Nanobody variants against a DUF1828 domain-containing protein

The starting design is a 116-residue nanobody that sits on the strands and adjoining loops of a DUF1828 domain-containing protein from Enterococcaceae. All structures and outcomes here are predictions, untested by experiment.

Target sequence: MTQEELDVLKHHLSEDKTFIQDGYYRLRKLDETTYEFAFLVADACGATSVHPQITIEKQGDTWQAVKLLDFVSTPVETLVYSDDTSQTLTNRLEQLYQQCMKAINQ

Starting nanobody: QLQLVESGGGLVQAGGSMRLSCAASGTIGDKSVGWHRQAPGKQRELVAKIGLVSINYDDSVKGRFTISRDNTKNTVYLQMNSLKVEDTAVYYCAAWELGPYSKRYWGQGTQVTVSS

Here is the predicted structure of the unmutated complex.
């Protein structure tokens, strides 16, 4: 993810979940080098679960996906960065970004 | 429960150097580690971090501070050179667990005072 893409997310999203067309989106800053980007779905009681939440870490001028959680999938999905998971995490981050941009643009 | 204890703080003249140490009660090699600081009346801010994919520094300390760790001693270091009065703060060691259940651990802090 480029800094420009992250800046677009910062413009549209906040640390509080925001409903956009198909569900809730959230961008949380953990520190200057770490963000959490999430899509959340509500149940009938109004509780929300991440589907997914992706943690990104600053790497030079870009942002690398380092963790993925999905509490809606069965079983619960978790991925942590390694040489074996790096491409999967990158692809899942791109998918979430494009999903969010489509929801914003309708 | 991981415990972190900082040491090496104190009084130093501007332009001087100081090395902070952080002793962990357990394994840190599988964690991200870092240093934060808090000046009086300010929020705690990230100074330096060894992440999974990179080492990052706050712009105000680049070229002056170096973070390192010794996983065999479960210790994190911050070498601080060319110290300035604005570096005066309480310095906190931190560690992050990046597995399925993220957890952050904090030390109690060590005071660094830079005098002109």

Numbering runs sequentially along each chain. In the binder's CDR2 loop, K49 forms a salt bridge with target D31, while the backbones of L52 and V53 hydrogen-bond to target E57. In CDR3, G99 and S102 hydrogen-bond to target K67. Every substitution is in the binder, and each mutant is compared with the parent, the best design so far, which stays unless replaced.

1. S32 and Y101 have no stable contacts, and R104 grazes target L30. Is changing S to R at position 32, Y to F at 101 and R to D at 104 enhancing, neutral or detrimental? Result: Predicted to be detrimental. The mutant has no reliable modelled placement, so contacts cannot explain the loss.

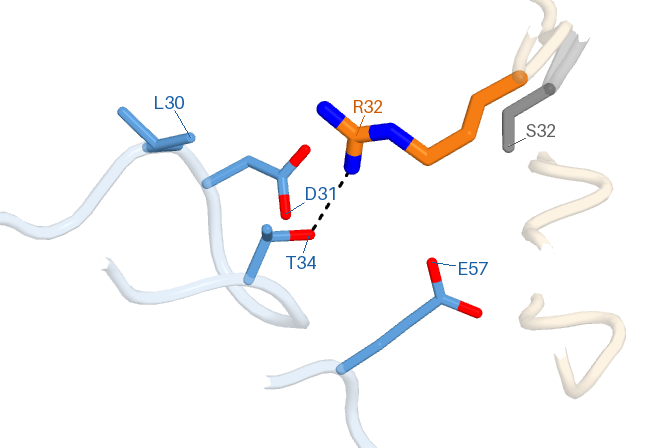
S to R at position 32 near target L30, D31 and T34, with the old side chain gray, the new orange and target residues blue. Throughout, dashed lines are the polar contacts of just the one model drawn; the text follows the consensus of the predictions, so the two can differ.

2. In CDR3, L98 only brushes target K67 and V80. Does L to V at position 98 make a better binder than the parent? Result: Yes, it is predicted to be better and becomes the parent. V98 packs against target T55 and K67 and makes a backbone hydrogen bond to K67. The shorter side chain may let the loop settle closer.

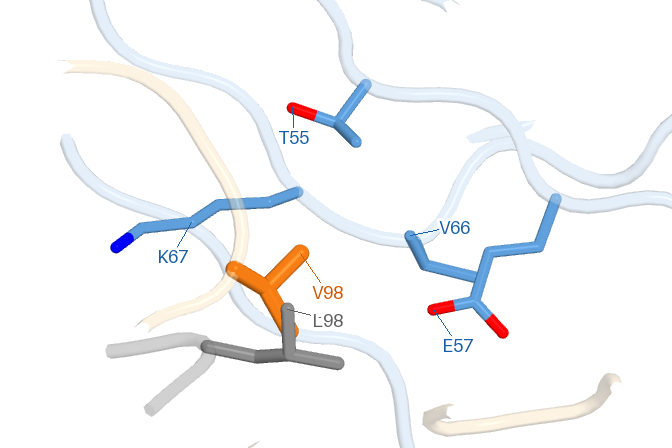
L to V at position 98, with target T55 and K67.

3. V53 nestles among target E57, Q59, Q64, V66 and Y81. Does V to F at position 53 improve, impair or maintain binding? Result: It likely impairs binding greatly, and no trustworthy complex is predicted. This niche is probably too tight for an aromatic ring.

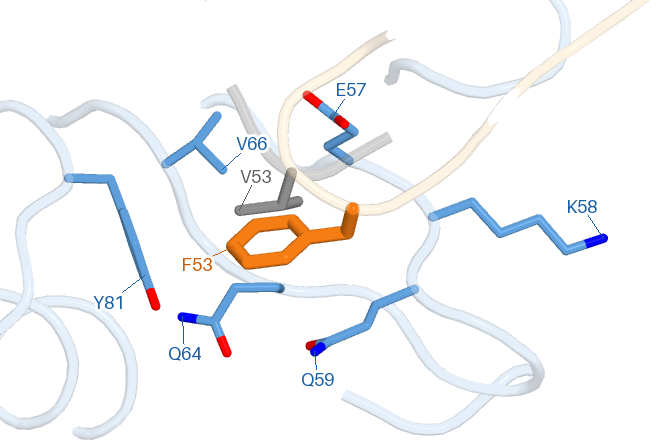
V to F at position 53, with target E57, Q59, Q64, V66 and Y81.

4. In CDR3, P100 rests against target E36. Does P to L at position 100 bring stronger binding? Result: Yes, stronger binding is predicted, and the substitution is kept. L100 reaches target V50, Q53 and F71, plausibly covering a largely hydrophobic patch that proline misses here.

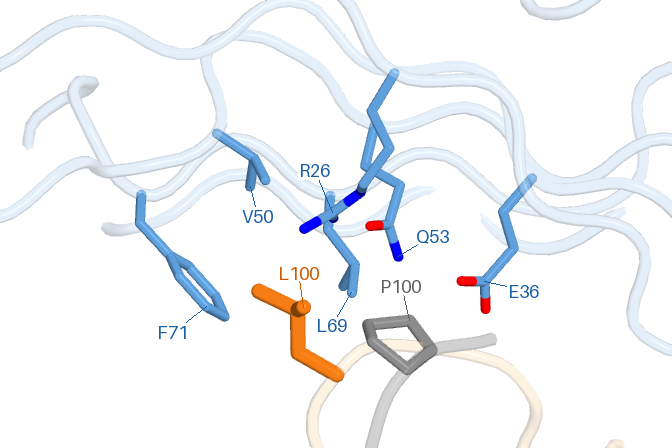
P to L at position 100, with target E36, V50, Q53 and F71.

5. D30 in CDR1 grazes target V80, while V98 touches target T55 and bonds through its backbone to K67. How do D to I at position 30 and V to S at 98 affect affinity? Result: They are predicted to be highly detrimental. I30 has no stable contact and S98 keeps valine's partners, so the contacts leave this large loss unexplained.

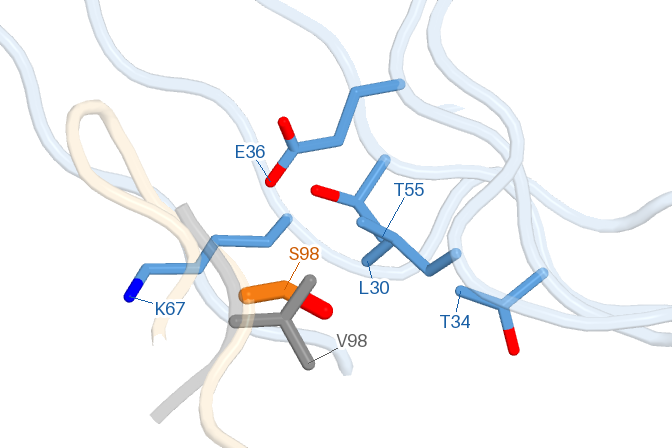
V to S at position 98, with target T55 and K67.

6. N56 in CDR2 touches target T33, while W96 and R104 in CDR3 lack steady partners. Do N to T at position 56, W to L at 96 and R to Q at 104 make a better binder? Result: Yes, a better one is predicted, and all three carry forward. T56 still touches target T33, L96 packs against target L30 and T34, and Q104 skims target L30 and D31. Leucine's new packing may help, though this mutant does not isolate it.

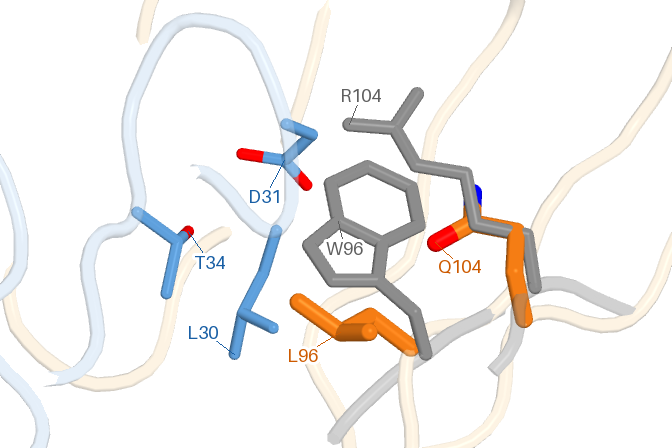
W to L at position 96 and R to Q at 104 near target L30, D31 and T34, with the old binder overlaid on the new pose.

7. K49 pairs with target D31 and hydrogen-bonds to T33 and T34, while the G99 backbone bonds to target Q53. Do K to Q at position 49 and G to I at 99 improve, impair or maintain binding? Result: They are expected to impair it. Q49 hydrogen-bonds to target D31 and touches T33, and I99 merely grazes target K67. Losing the salt bridge, the glycine's backbone bond or both could be responsible.

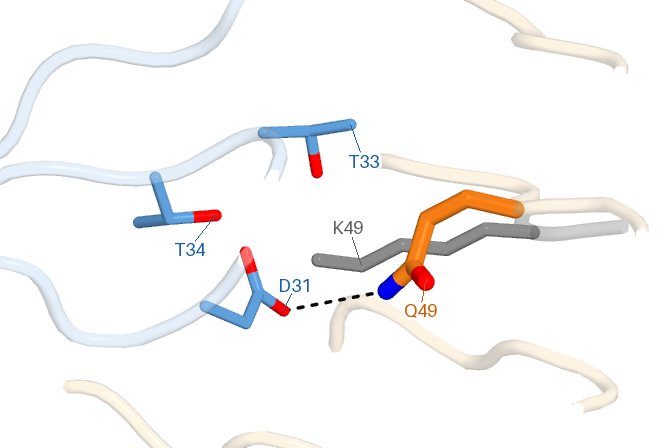
K to Q at position 49, with target D31, T33 and T34.

8. K49 holds target D31, while L52 and V53 bond to target E57 and pack against V66. Do K to H at position 49, L to N at 52 and V to Q at 53 strengthen binding? Result: No, predicted binding weakens sharply, with no dependable pose. Giving up a positive charge and nonpolar packing together may unseat CDR2.

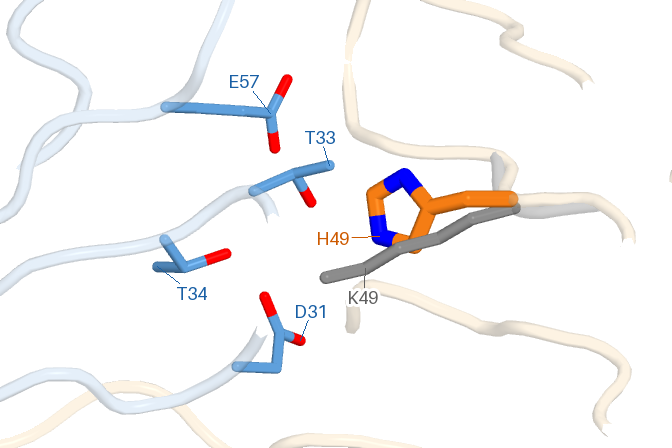
K to H at position 49 near target D31, T33 and T34, with the mutant overlaid on the parent's pose.

9. L100 lies against target V50 and F71. Is L to V at position 100 enhancing, neutral or detrimental? Result: Detrimental, by prediction. V100 keeps target F71 but loses V50, suggesting that valine is too short to span the patch.

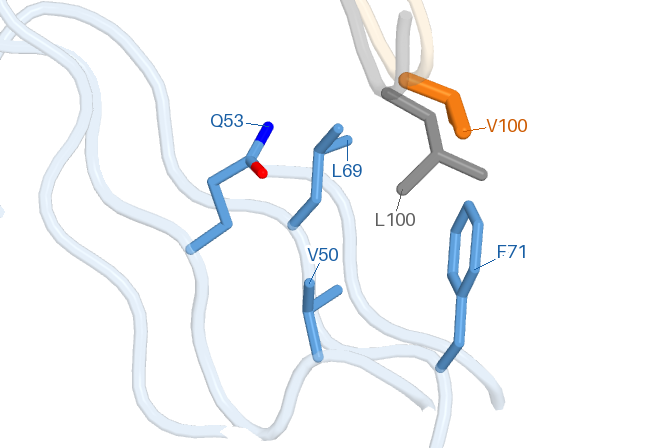
L to V at position 100, with target V50 and F71.

10. L96 packs against target L30 and T34. Does L to V at position 96 make a better binder? Result: No, a much poorer one is predicted. V96 makes no lasting contact, probably because it lacks leucine's reach.

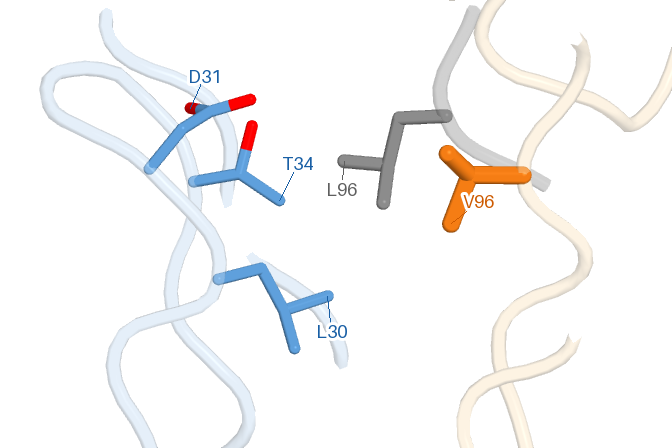
L to V at position 96, with target L30 and T34.

11. L96 meets target L30 and T34, and the G99 backbone bonds to target Q53. Do L to Y at position 96 and G to S at 99 improve, impair or maintain binding? Result: They are expected to impair it severely, and no reliable pose emerges. Tyrosine may be too bulky, or the loop may need glycine's flexibility.

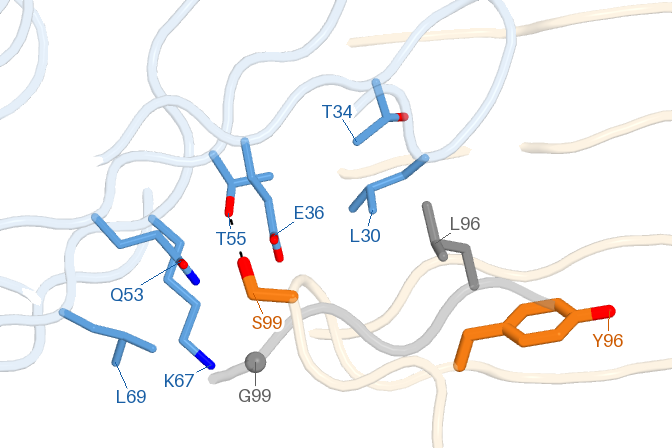
L to Y at position 96 and G to S at 99, with target L30, T34 and Q53.

12. S102 touches target L30 and hydrogen-bonds to E36. Does S to M at position 102 bring stronger binding? Result: No, computed binding weakens greatly. M102 keeps target L30 but loses the bond, and binder L96 loses target T34. A small hydroxyl seems to suit this spot beside a carboxylate better than a long nonpolar chain.

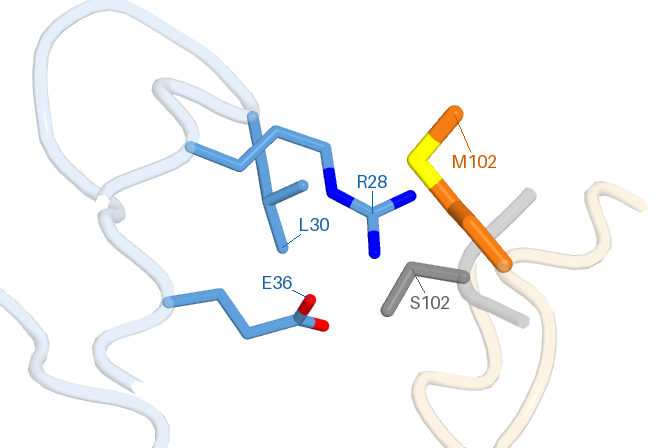
S to M at position 102, with target R28, L30 and E36.

13. V98 packs against target T55 and K67, while Q104 skims target L30 and D31. How do V to L at position 98 and Q to R at 104 affect affinity? Result: They are predicted to enhance it, so both starting residues return in the new parent. L98 keeps valine's contacts, and R104 now forms a salt bridge with target D31. That charge pair is a plausible reason, although the two substitutions are not separated.

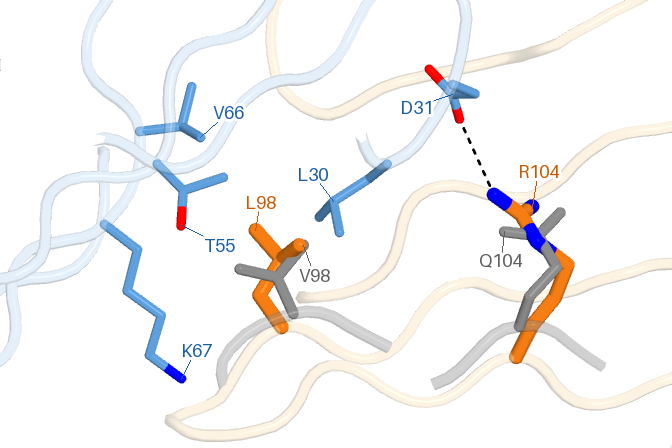
V to L at position 98 and Q to R at 104, with target D31, T55 and K67.

14. L52 touches target V66, G99 bonds to target Q53, and S102 bonds to target E36. Do L to V at position 52, G to N at 99 and S to D at 102 make a better binder? Result: No, it is predicted to be far poorer. V52 adds target Y81, but N99 loses the backbone bond and D102 puts a negative charge beside target E36. Repulsion and lost hydrogen bonds may both contribute.

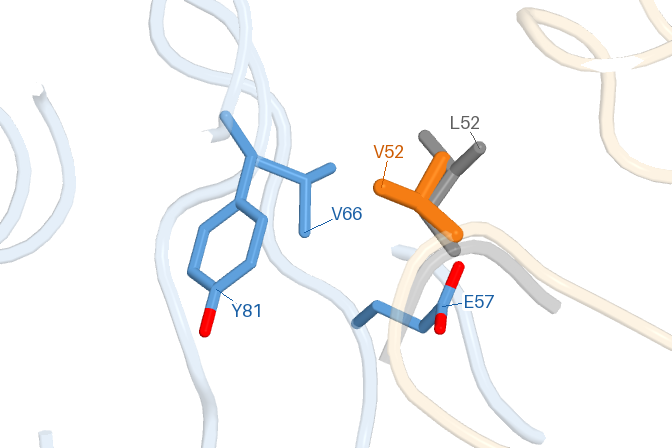
L to V at position 52, with target E57, V66 and Y81.

15. L96 rests on target L30 and T34. Does L to N at position 96 improve, impair or maintain binding? Result: A large impairment is predicted. N96 finds no steady partner, and binder L98 loses its packing against target T55 and K67. Asparagine is near leucine in size, so hydrophobicity appears to matter too.

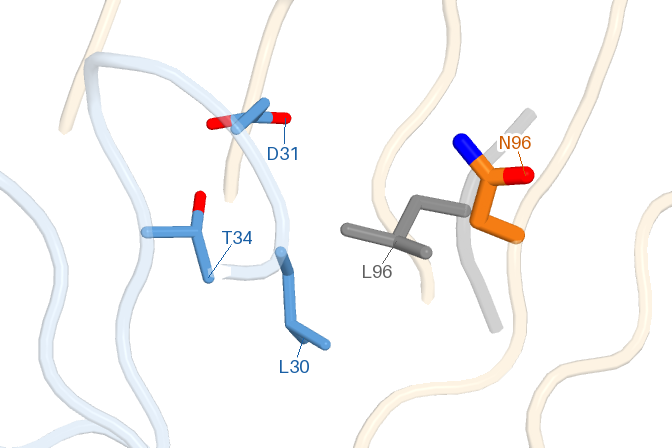
L to N at position 96, with target L30 and T34.

16. L100 spans target V50 and F71. Does L to P at position 100 bring stronger binding? Result: No, modelled binding weakens. P100 touches target L69 and F71 but misses V50, again suggesting that leucine's reach is useful.

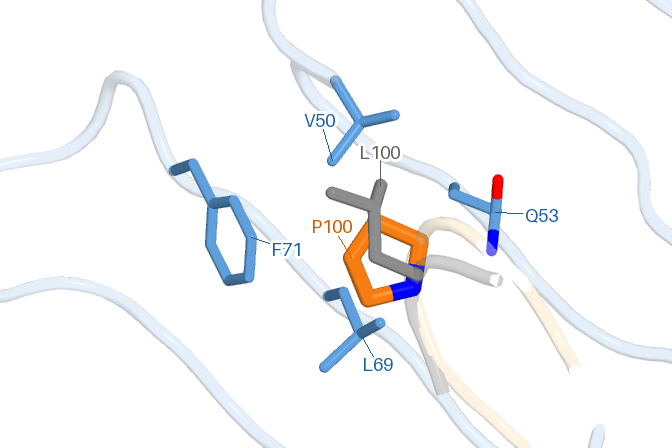
L to P at position 100, with target V50, L69 and F71.

17. K49 pairs with target D31, T56 grazes target T33, and L96 covers target L30 and T34. How do K to L at position 49, T to Q at 56 and L to Y at 96 affect affinity? Result: They are predicted to be highly detrimental. Q56 gains a hydrogen bond to target T33, but L49 scarcely reaches target D31 and Y96 has no stable contact. The lost salt bridge and packing probably outweigh the gain.

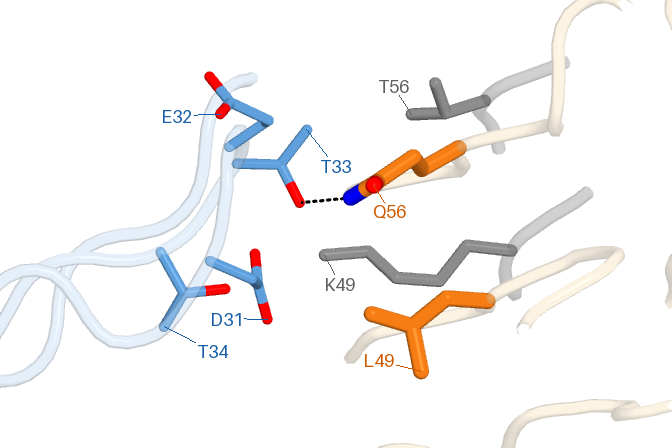
K to L at position 49 and T to Q at 56, with target D31, T33 and T34.

18. L98 meets target T55 and K67, L100 meets target V50 and F71, and S102 bonds to target E36. Do L to Y at position 98, L to R at 100 and S to F at 102 strengthen binding? Result: No, predicted binding falls steeply. Y98 adds packing against target L30, T34 and V66 and a hydrogen bond to E57. However, R100 loses target V50, F102 loses target E36, and binder R104 loses its salt bridge, which together may cost more than tyrosine adds.

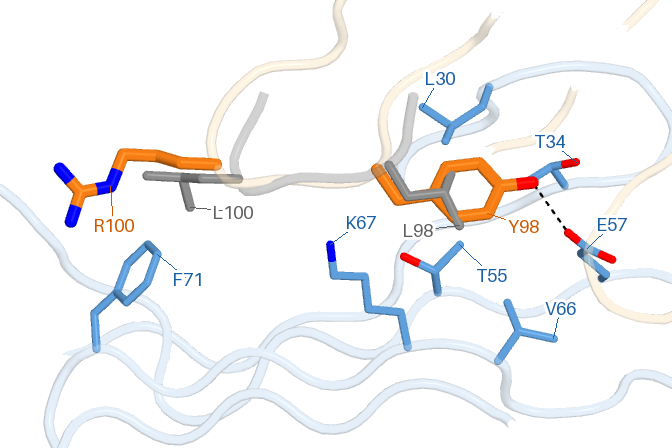
L to Y at position 98 and L to R at 100, with target T55, E57, K67 and F71.

The best design overall is mutant 13, which has a confidently modelled interface and is predicted to bind far better than the start. Its net substitutions are N to T at position 56, W to L at 96 and P to L at 100.

Final nanobody: QLQLVESGGGLVQAGGSMRLSCAASGTIGDKSVGWHRQAPGKQRELVAKIGLVSITYDDSVKGRFTISRDNTKNTVYLQMNSLKVEDTAVYYCAALELGLYSKRYWGQGTQVTVSS

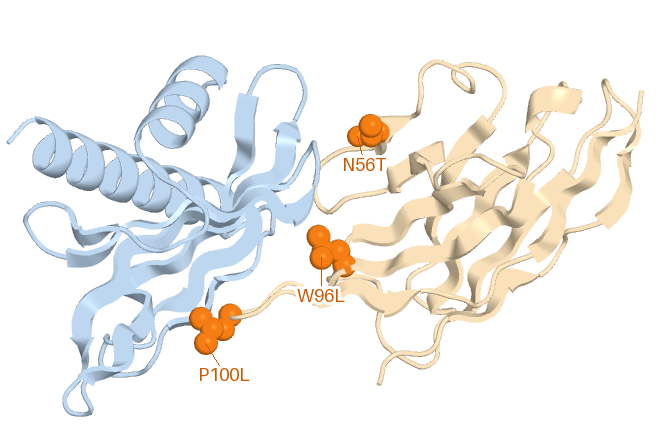
The final complex, with the target pale blue, the binder pale orange and side chains that differ from the start as orange spheres.

In CDR2, the predictions favor lysine at binder position 49 for target D31, T33 and T34. They also favor aliphatic residues at 52 and 53, whose backbones bond to target E57, while binder S54 adds hydrogen bonds nearby.

In CDR3, they favor leucine at 96 for target L30 and T34, and leucine at 100 for target V50 and F71. Leucine or valine at 98 fits target T55 and K67, and serine at 102 suits target E36. Glycine at 99 and arginine at 104 also look useful, though that evidence comes only from combined substitutions.

The predictions argue against phenylalanine at 53, shorter, polar or aromatic residues at 96, valine or proline at 100, and bulk at 102. Less directly, they discourage removing the positive charge at 49 or placing an acid beside target E36.